Designing a nanobody against the UPF0102 protein COT25_03000

Our target is the UPF0102 protein COT25_03000 from the Parcubacteria group, or possibly one domain of it. Every structure and binding outcome here is a computed prediction, and none has been measured in an experiment.

The target sequence: MKHIQVGNTGERIARKFCIRKGWNILHTNWRAGRGELDIVAQDGATTIFIEVKSRTSDTFGYPEEALTPHKQQSLRKVISAYCAHFRITRFRVDVLCVEIKGRKANVRHLKDVELLPNSR

The starting nanobody, numbered sequentially along its chain: QVQLVESGGGLVQAGGSLRLSCAASGLTLSSYFTGWFRQAPGKEREFVAAIFSDGDTDYADSVKGRFTISRDNSKNTQYLQMNSLKPEDTAVYYCAADTDDDYWSFGLLDYWGQGTQVTVSS

Predicted complex (target, then binder):
């Protein structure tokens, strides 16, 4: 089976995307417990937690956009730890889907993805 | 300060040939992704050809077999040889470069030239 370095490449392209948006990258691969935040960025007063999903395939469709319930739970825990540690009060969660075909990359940006049901 | 300067555009009859040049200053082209893009009137800018730091090349389907990208490292210049030109090749052609030499994404390219007009008459 081919081993594709899609994760490392996808994260590098996603970081470039963030920089081009004018966001400040605060951390990459920040860990707490068993959880990890791929990219933590800041746009003004808002902290943006960015999950990077990437895929290389000539025979299949685009990267799966949805976050699994397990991933959502893991993200909630590590985001909670980050916010407590750095005293973050305003944040959102974004997903960057990176599709790589050959040496071309396309980035799709899913802004403000909800991890938990809104209680009001 | 990085500059990319295109030249070699002009008016040519269908079936003819042109060679575009992109001279660079402020960066060494052989160390980076470099490529050509074009924009016809009323259309979005589109990929034409690329050459990577390792010498690998890629082409849009519409130009394969007719266009050849190359690089002269001693002159820090890349070229687009355009043969068998068709009226649909009429566009402003742009040189571009990117500091990521493994992959490229249209919306993330670091440097662009000002463009050179190519007009192919029938």
């Amino acid at each position: 089976m081919k081993h594709i370095q899609v994760g490392n490449t996808g994260e590098r392209i996603a970081r470039k995307f963030c920089i081009r948006k004018g966001w400040n990258i605060l951390h990459t691969n920040w860990r707490a417990g068993r959880g990890e935040l791929d990219i933590v960025a800041q746009d003004g007063a808002t902290t943006i937690f960015i999950e990077v999903k990437s895929r290389t395939s000539d025979t299949f469709g685009y990267p799966e956009e949805a976050l699994t319930p397990h991933k959502q739970q893991s993200l909630r825990k590590v985001i909670s730890a980050y916010c407590a540690h750095f005293r973050i009060t305003r944040f959102r969660v974004d997903v960057l889907c990176v599709e790589i075909k050959g040496r071309k990359a396309n980035v799709r940006h899913l802004k403000d993805v909800e991890l938990l049901p809104n209680s009001r | 300060q990085v500059q990319l300067v295109e030249s070699g555009g002009g008016l040519v009859q269908a079936g003819g040939s042109l060679r575009l040049s992109c001279a660079a200053s402020g960066l060494t082209l052989s160390s980076y992704f470099t490529g050509w893009f074009r924009q016809a009137p009323g259309k979005e800018r589109e990929f034409v050809a690329a050459i990577f730091s390792d010498g690998d090349t890629d082409y849009a389907d519409s130009v394969k077999g007719r266009f050849t990208i190359s690089r002269d490292n001693s002159k820090n210049t890349q070229y687009l040889q355009m043969n068998s030109l068709k009226p649909e090749d009429t566009a402003v052609y742009y040189c571009a470069a990117d500091t990521d030499d493994d992959y490229w994404s249209f919306g993330l390219l670091d440097y662009w030239g000002q463009g050179t007009q190519v007009t192919v008459s029938s």

The nanobody sits against a positively charged patch, made of a target helix carrying R12, K16 and R20 and a loop carrying R103 that leads into a strand. From the binder's CDR2, F52 packs on target R103, while D54 and D56 form salt bridges with it. CDR3 supplies the rest. Its D98, D100, D102 and D110 pair with the target's positive charges, Y103 rests on target T9, I100 and R103, W104 and S105 run along the strand, and L108 lies against the helix. Each step makes replacements in the working design, the best binder so far, and is compared with it.

If you try T99S + L109I, what outcome for binding do you anticipate? Result: a predicted improvement, and this becomes the working design. In CDR3, T99 has no steady contact, whereas S99 hydrogen bonds to target K16. I109 keeps the backbone hydrogen bond to target R20, and binder L108 loses its packing on K16. The new serine bond may help, but the replacements arrive together, so neither can take the credit.

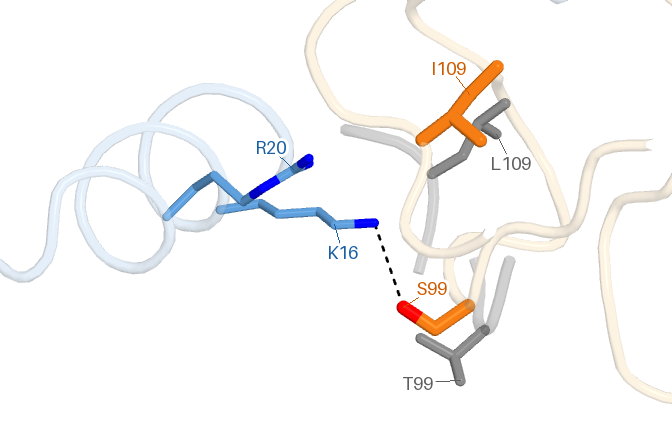
L109I and T99S near target K16 and R20, with old side chains in gray, new ones in orange and target residues in blue. Only one of the repeated predictions is pictured each time, with dashes for its possible hydrogen bonds; only those that persist from model to model count as bonds in the text.

What is the effect of D54Q + Y103Q + W104Q on binding? Result: strongly negative, by prediction. The variant has no dependable pose from which to read contacts. It gives up the charge that pairs with target R103, the tyrosine that covers T9, I100 and R103, and the tryptophan that packs on K104. Glutamine offers neither a charge nor a broad aromatic face.

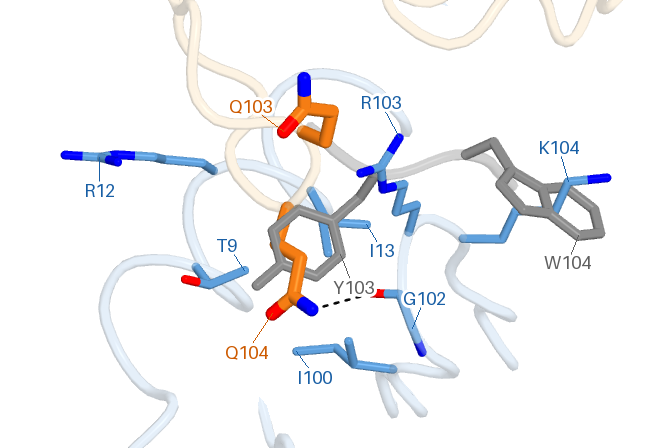
Y103Q and W104Q, with target residues including T9, I100, R103 and K104.

Is the D56S + D110I variant a weaker or stronger partner? Result: apparently neither in the prediction, and the working design stays. S56 trades a salt bridge with target R103 for a hydrogen bond, and I110 packs on target R20 in place of bridging to K16. Binder D98 gains a salt bridge with R20 and L108 packs on K16 again, while the D102 bridge to R103 and the backbone bonds from D101 to R103 and L108 to K16 disappear. Gains and losses plausibly cancel.

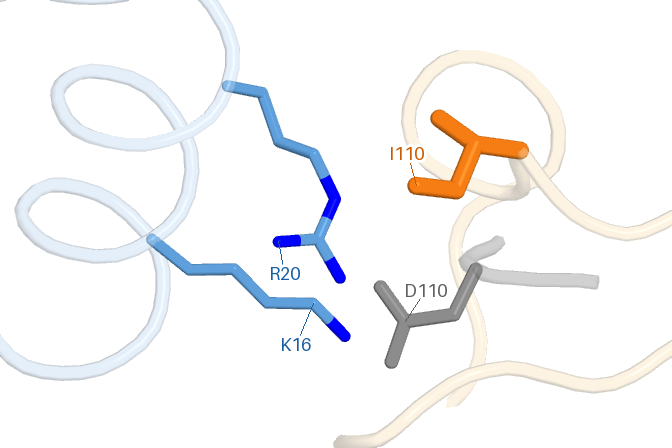
D110I beside target K16 and R20.

Suppose you try D102E: what do you anticipate? Result: a computed improvement, which we carry forward. The CDR3 aspartate forms a salt bridge with target R103. Glutamate keeps the backbone hydrogen bond to R103 but turns its charge to R12 on the target helix. Its extra methylene probably supplies the reach, letting one residue tie the helix and loop together.

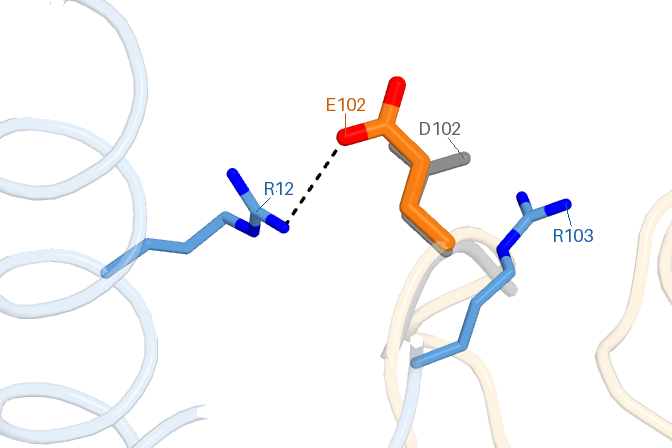
D102E with target R12 and R103.

What does F52Q do to binding? Result: negative, as modelled. Q52 still packs on target R103, and binder W104 now packs there too, so the contacts alone do not explain the decline. A flat aromatic ring may simply make a better surface for arginine than a flexible, polar amide does.

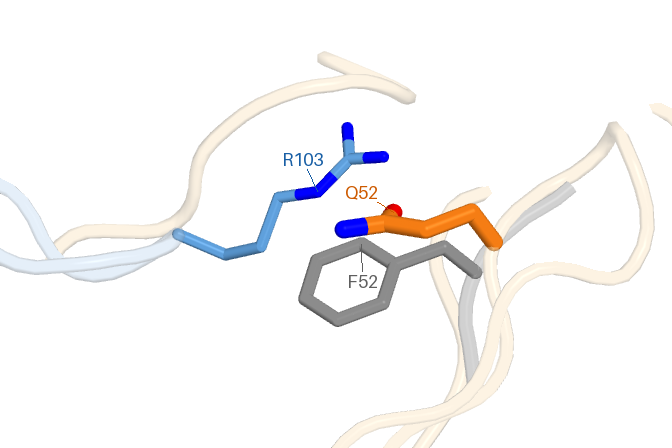
F52Q beside target R103.

Does F52V + L108M make a weaker or stronger partner? Result: much weaker, the prediction suggests. V52 still touches target R103, as W104 now does, but binder D54 loses its salt bridge there. M108 keeps leucine's packing on target K16, F17 and R20, while the backbone bond to R20 passes to binder G107. Losing the ring at 52 fits the previous step, though methionine's share of the damage cannot be separated.

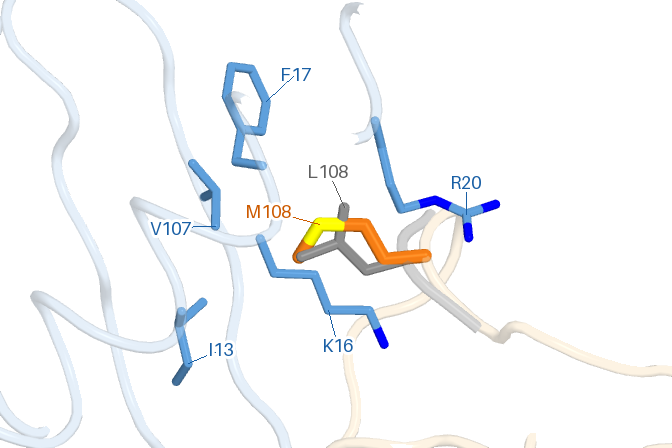
L108M among target I13, K16, F17, R20 and V107.

What would you expect from S105V + I109R + D110Q? Result: a large predicted decline, with no reliable placement on the target. Valine lacks the hydroxyl with which S105 bonds to the backbone of target A105. Arginine brings positive charge close to target R20, and glutamine removes the acid that pairs with K16 and R20. Any of these could contribute.

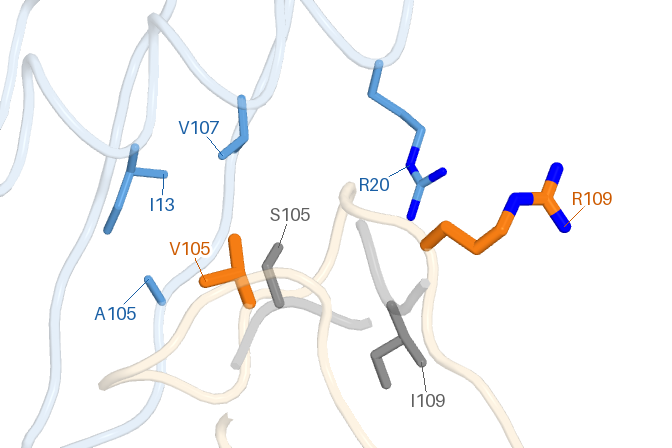
S105V and I109R, with target I13, R20, A105 and V107.

How does L29I + E102D + I109L affect binding? Result: negatively, in the model. Position 29, in CDR1, has no steady target contact with either side chain, and 109 keeps its backbone bond to target R20. The visible loss is at 102, where the shorter aspartate holds the backbone bond to target R103 but no longer bridges to R12. That is the likeliest cause, given what D102E does alone.

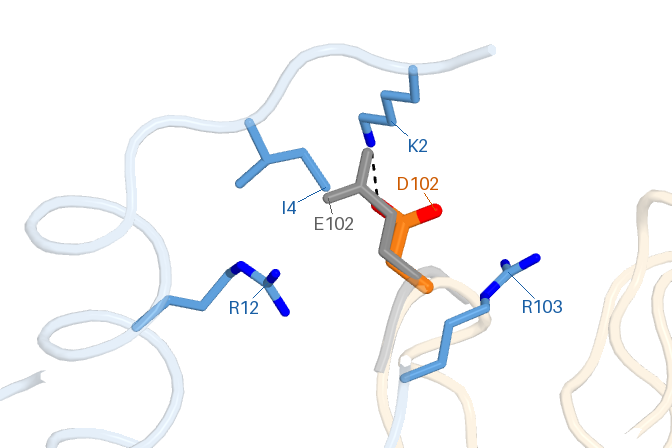
E102D, with target residues including R12 and R103.

Is D56G + W104Y + S105D a weaker or stronger partner? Result: far weaker, as computed. Glycine forfeits the salt bridge with target R103. Y104 preserves the backbone pairing with target R103 and A105 and packs on R103 and K104. D105 still touches A105 but loses the hydrogen bond to its backbone, perhaps because a charged carboxylate cannot donate one as serine can. Keeping the backbone pairing at 104 is evidently not enough here.

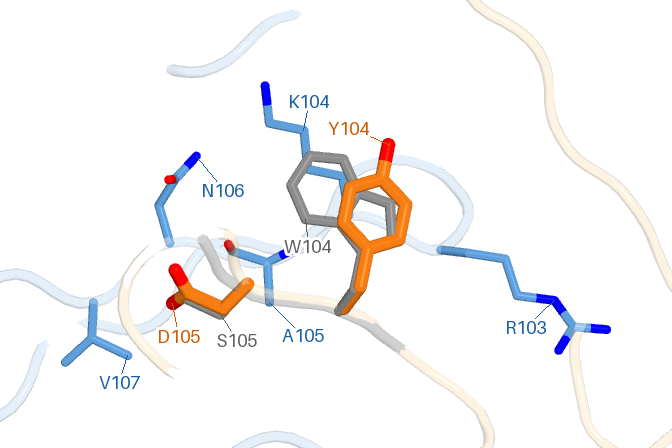
W104Y and S105D along target residues R103 to V107.

If you try W104Q by itself, what do you anticipate? Result: a steep predicted decline, and no trustworthy pose remains. W104 pairs its backbone with target R103 and A105 and packs on target K104. Glutamine has the same backbone atoms, so the large ring probably holds this stretch of CDR3 in place against the strand. This replacement alone could account for the earlier outcome with three glutamines.

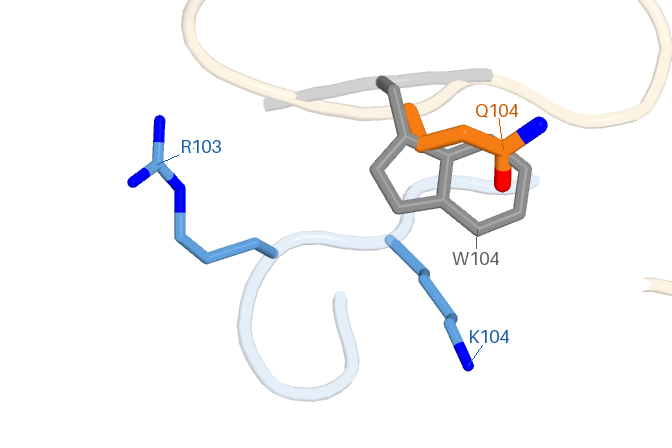
W104Q beside target R103 and K104.

What is the effect of S99T + E102D? Result: negative, by prediction. Position 99 only grazes target K16 here, whether serine or threonine, so the serine bond seen earlier looks marginal. D102 keeps its backbone bond to target R103 and again loses the salt bridge with R12, which points to side-chain length at 102.

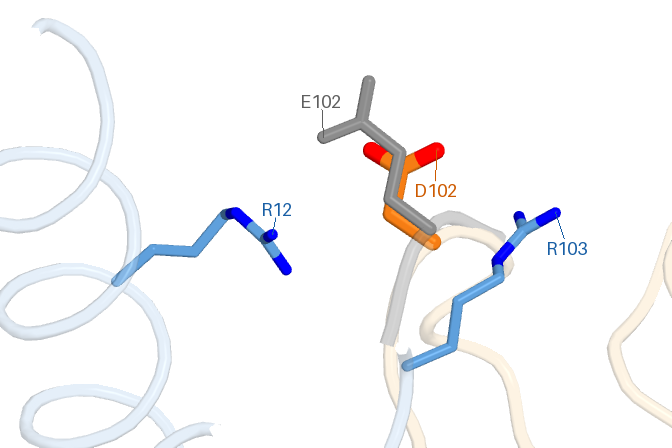
E102D with target R12 and R103.

Is the D101S variant weaker or stronger? Result: neither, it appears from the model, and the replacement is set aside. Aspartate and serine at this CDR3 position both scarcely brush target R103. Even facing a positive patch, an acid seems to add little when it has no partner to pair with.

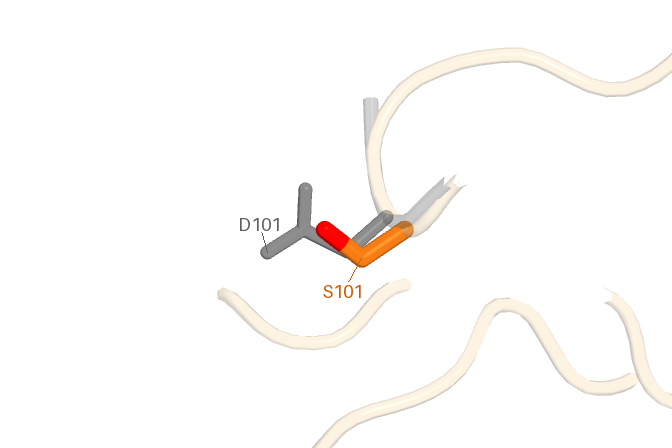
D101S, with no target residue close enough to be drawn.

What outcome do you anticipate for T34M + E102D + I109L? Result: a predicted decline. Neither T34 nor M34, in CDR1, makes steady contact with the target, and L109 retains the backbone bond to target R20. Once more D102 fails to bridge to target R12. With that likely penalty present, we learn little about methionine itself.

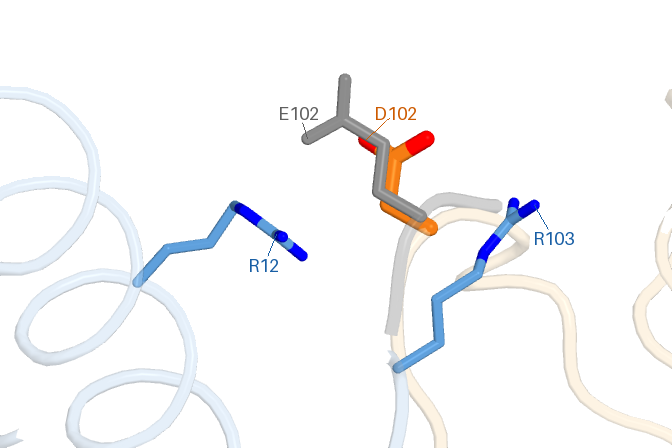
E102D shown against target R12 and R103.

What does D98N + D110N do to binding? Result: the modelled effect is strongly negative. Asparagine keeps roughly the shape of aspartate but removes its charge. N98 loses steady contact with target K16, and N110, no longer bridging K16 and R20, only skims R20. Binder L108 also loses its backbone bonds to those residues. Since 110 could go neutral in an earlier variant where D98 remained, this end of the helix seems to need an acid from at least one of these positions.

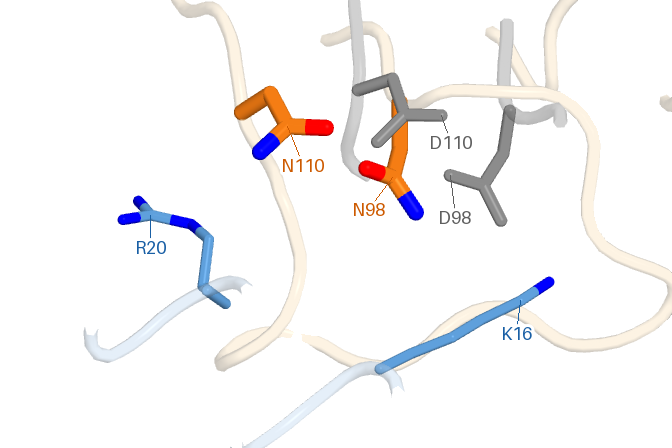
D110N and D98N near target K16 and R20.

Does F52R + D98S + E102Q give a weaker or stronger partner? Result: much weaker in the prediction, which finds no convincing pose. Arginine puts a positive charge where the phenyl ring meets target R103, while the other replacements remove the acids facing target K16 and R12. All three plausibly worsen the charge match, and their shares are unknown.

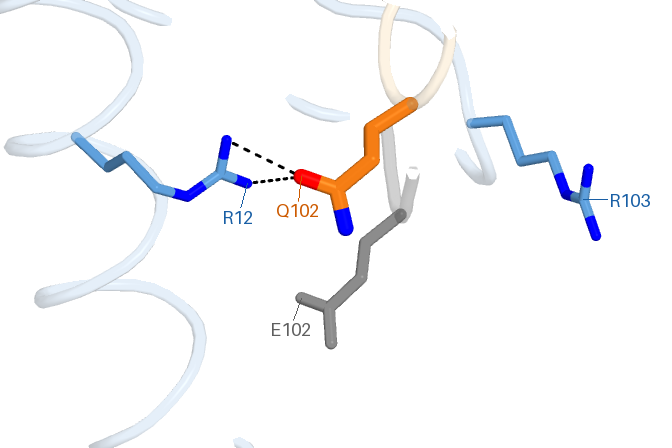
E102Q with target R12 and R103.

What do you anticipate from L29I + T34M + D101S? Result: a predicted improvement, and this becomes the working design. Positions 29 and 34 have no steady target contact before or after, and 101 still only brushes target R103, so the contacts do not explain the gain. D101S alone is neutral, which suggests that the CDR1 replacements contribute, perhaps by supporting the binding loops. Their earlier appearances both came with E102D + I109L, which may have masked a benefit.

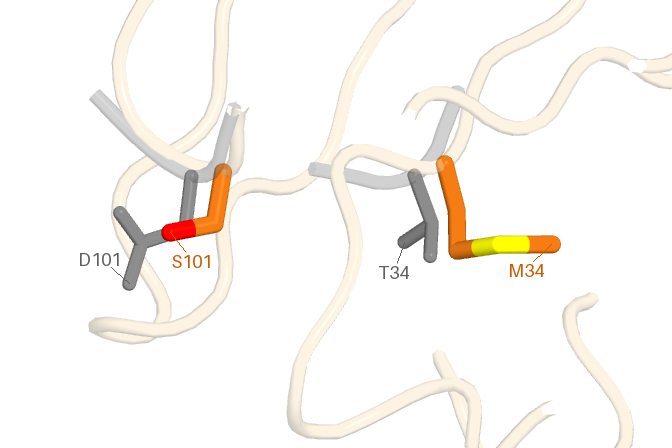
D101S and T34M, with no target residue close enough to be drawn.

What is the effect of S101Y + W104Q + I109W? Result: strongly negative, as computed, with no well-defined pose. Bulky rings replace a serine that hardly meets target R103 and an isoleucine whose backbone bonds to target R20. Because W104Q alone is similarly damaging, we can say only that these rings do not make up for the tryptophan lost beside target K104.

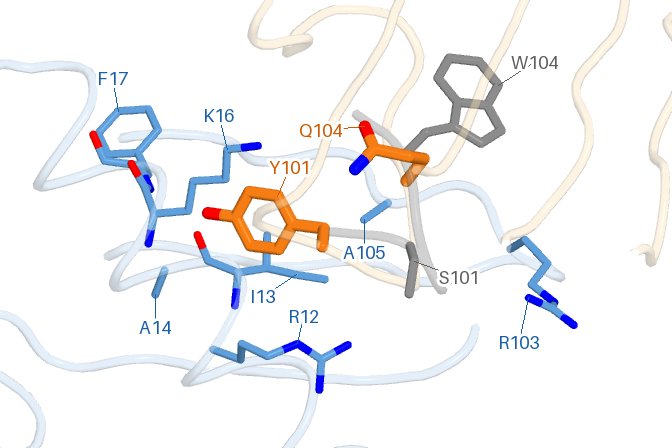
S101Y and W104Q laid onto the working design's pose, with target residues including R12, K16, R103 and A105.

The best design overall carries L29I + T34M + T99S + D101S + D102E + L109I. It is predicted to bind far better than the starting nanobody, with moderate confidence in the modelled interface.

Its sequence: QVQLVESGGGLVQAGGSLRLSCAASGLTISSYFMGWFRQAPGKEREFVAAIFSDGDTDYADSVKGRFTISRDNSKNTQYLQMNSLKPEDTAVYYCAADSDSEYWSFGLIDYWGQGTQVTVSS

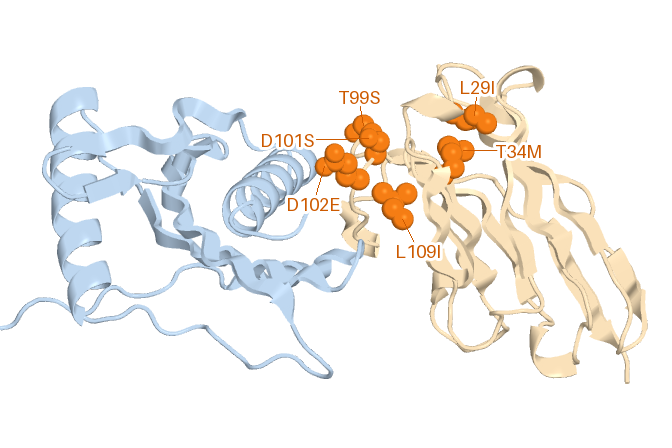
The whole final complex, with the target in pale blue, the binder in pale orange and side chains that differ from the start as orange spheres.

So what does this target want from a binder? The predictions favor well-placed acids against its positive patch: a glutamate at binder 102, long enough to reach target R12, and negative charge from 98 and 110 facing target K16 and R20. They also favor tryptophan at 104, where the binder pairs with the target's backbone, and phenylalanine at 52 against target R103.

The best design also keeps D54 and D56 at target R103, D100 at R12, Y103 over T9 and I100, the S105 hydroxyl at A105, and L108 on the helix, although no step tests these alone. Binder 101 accepts serine as readily as aspartate, and I29 with M34 may help indirectly. The predictions argue against shortening E102, trading the rings at 52 or 104 for glutamine, or neutralizing 98 and 110 together. Less directly, they caution against bringing new positive charge to a surface already rich in it.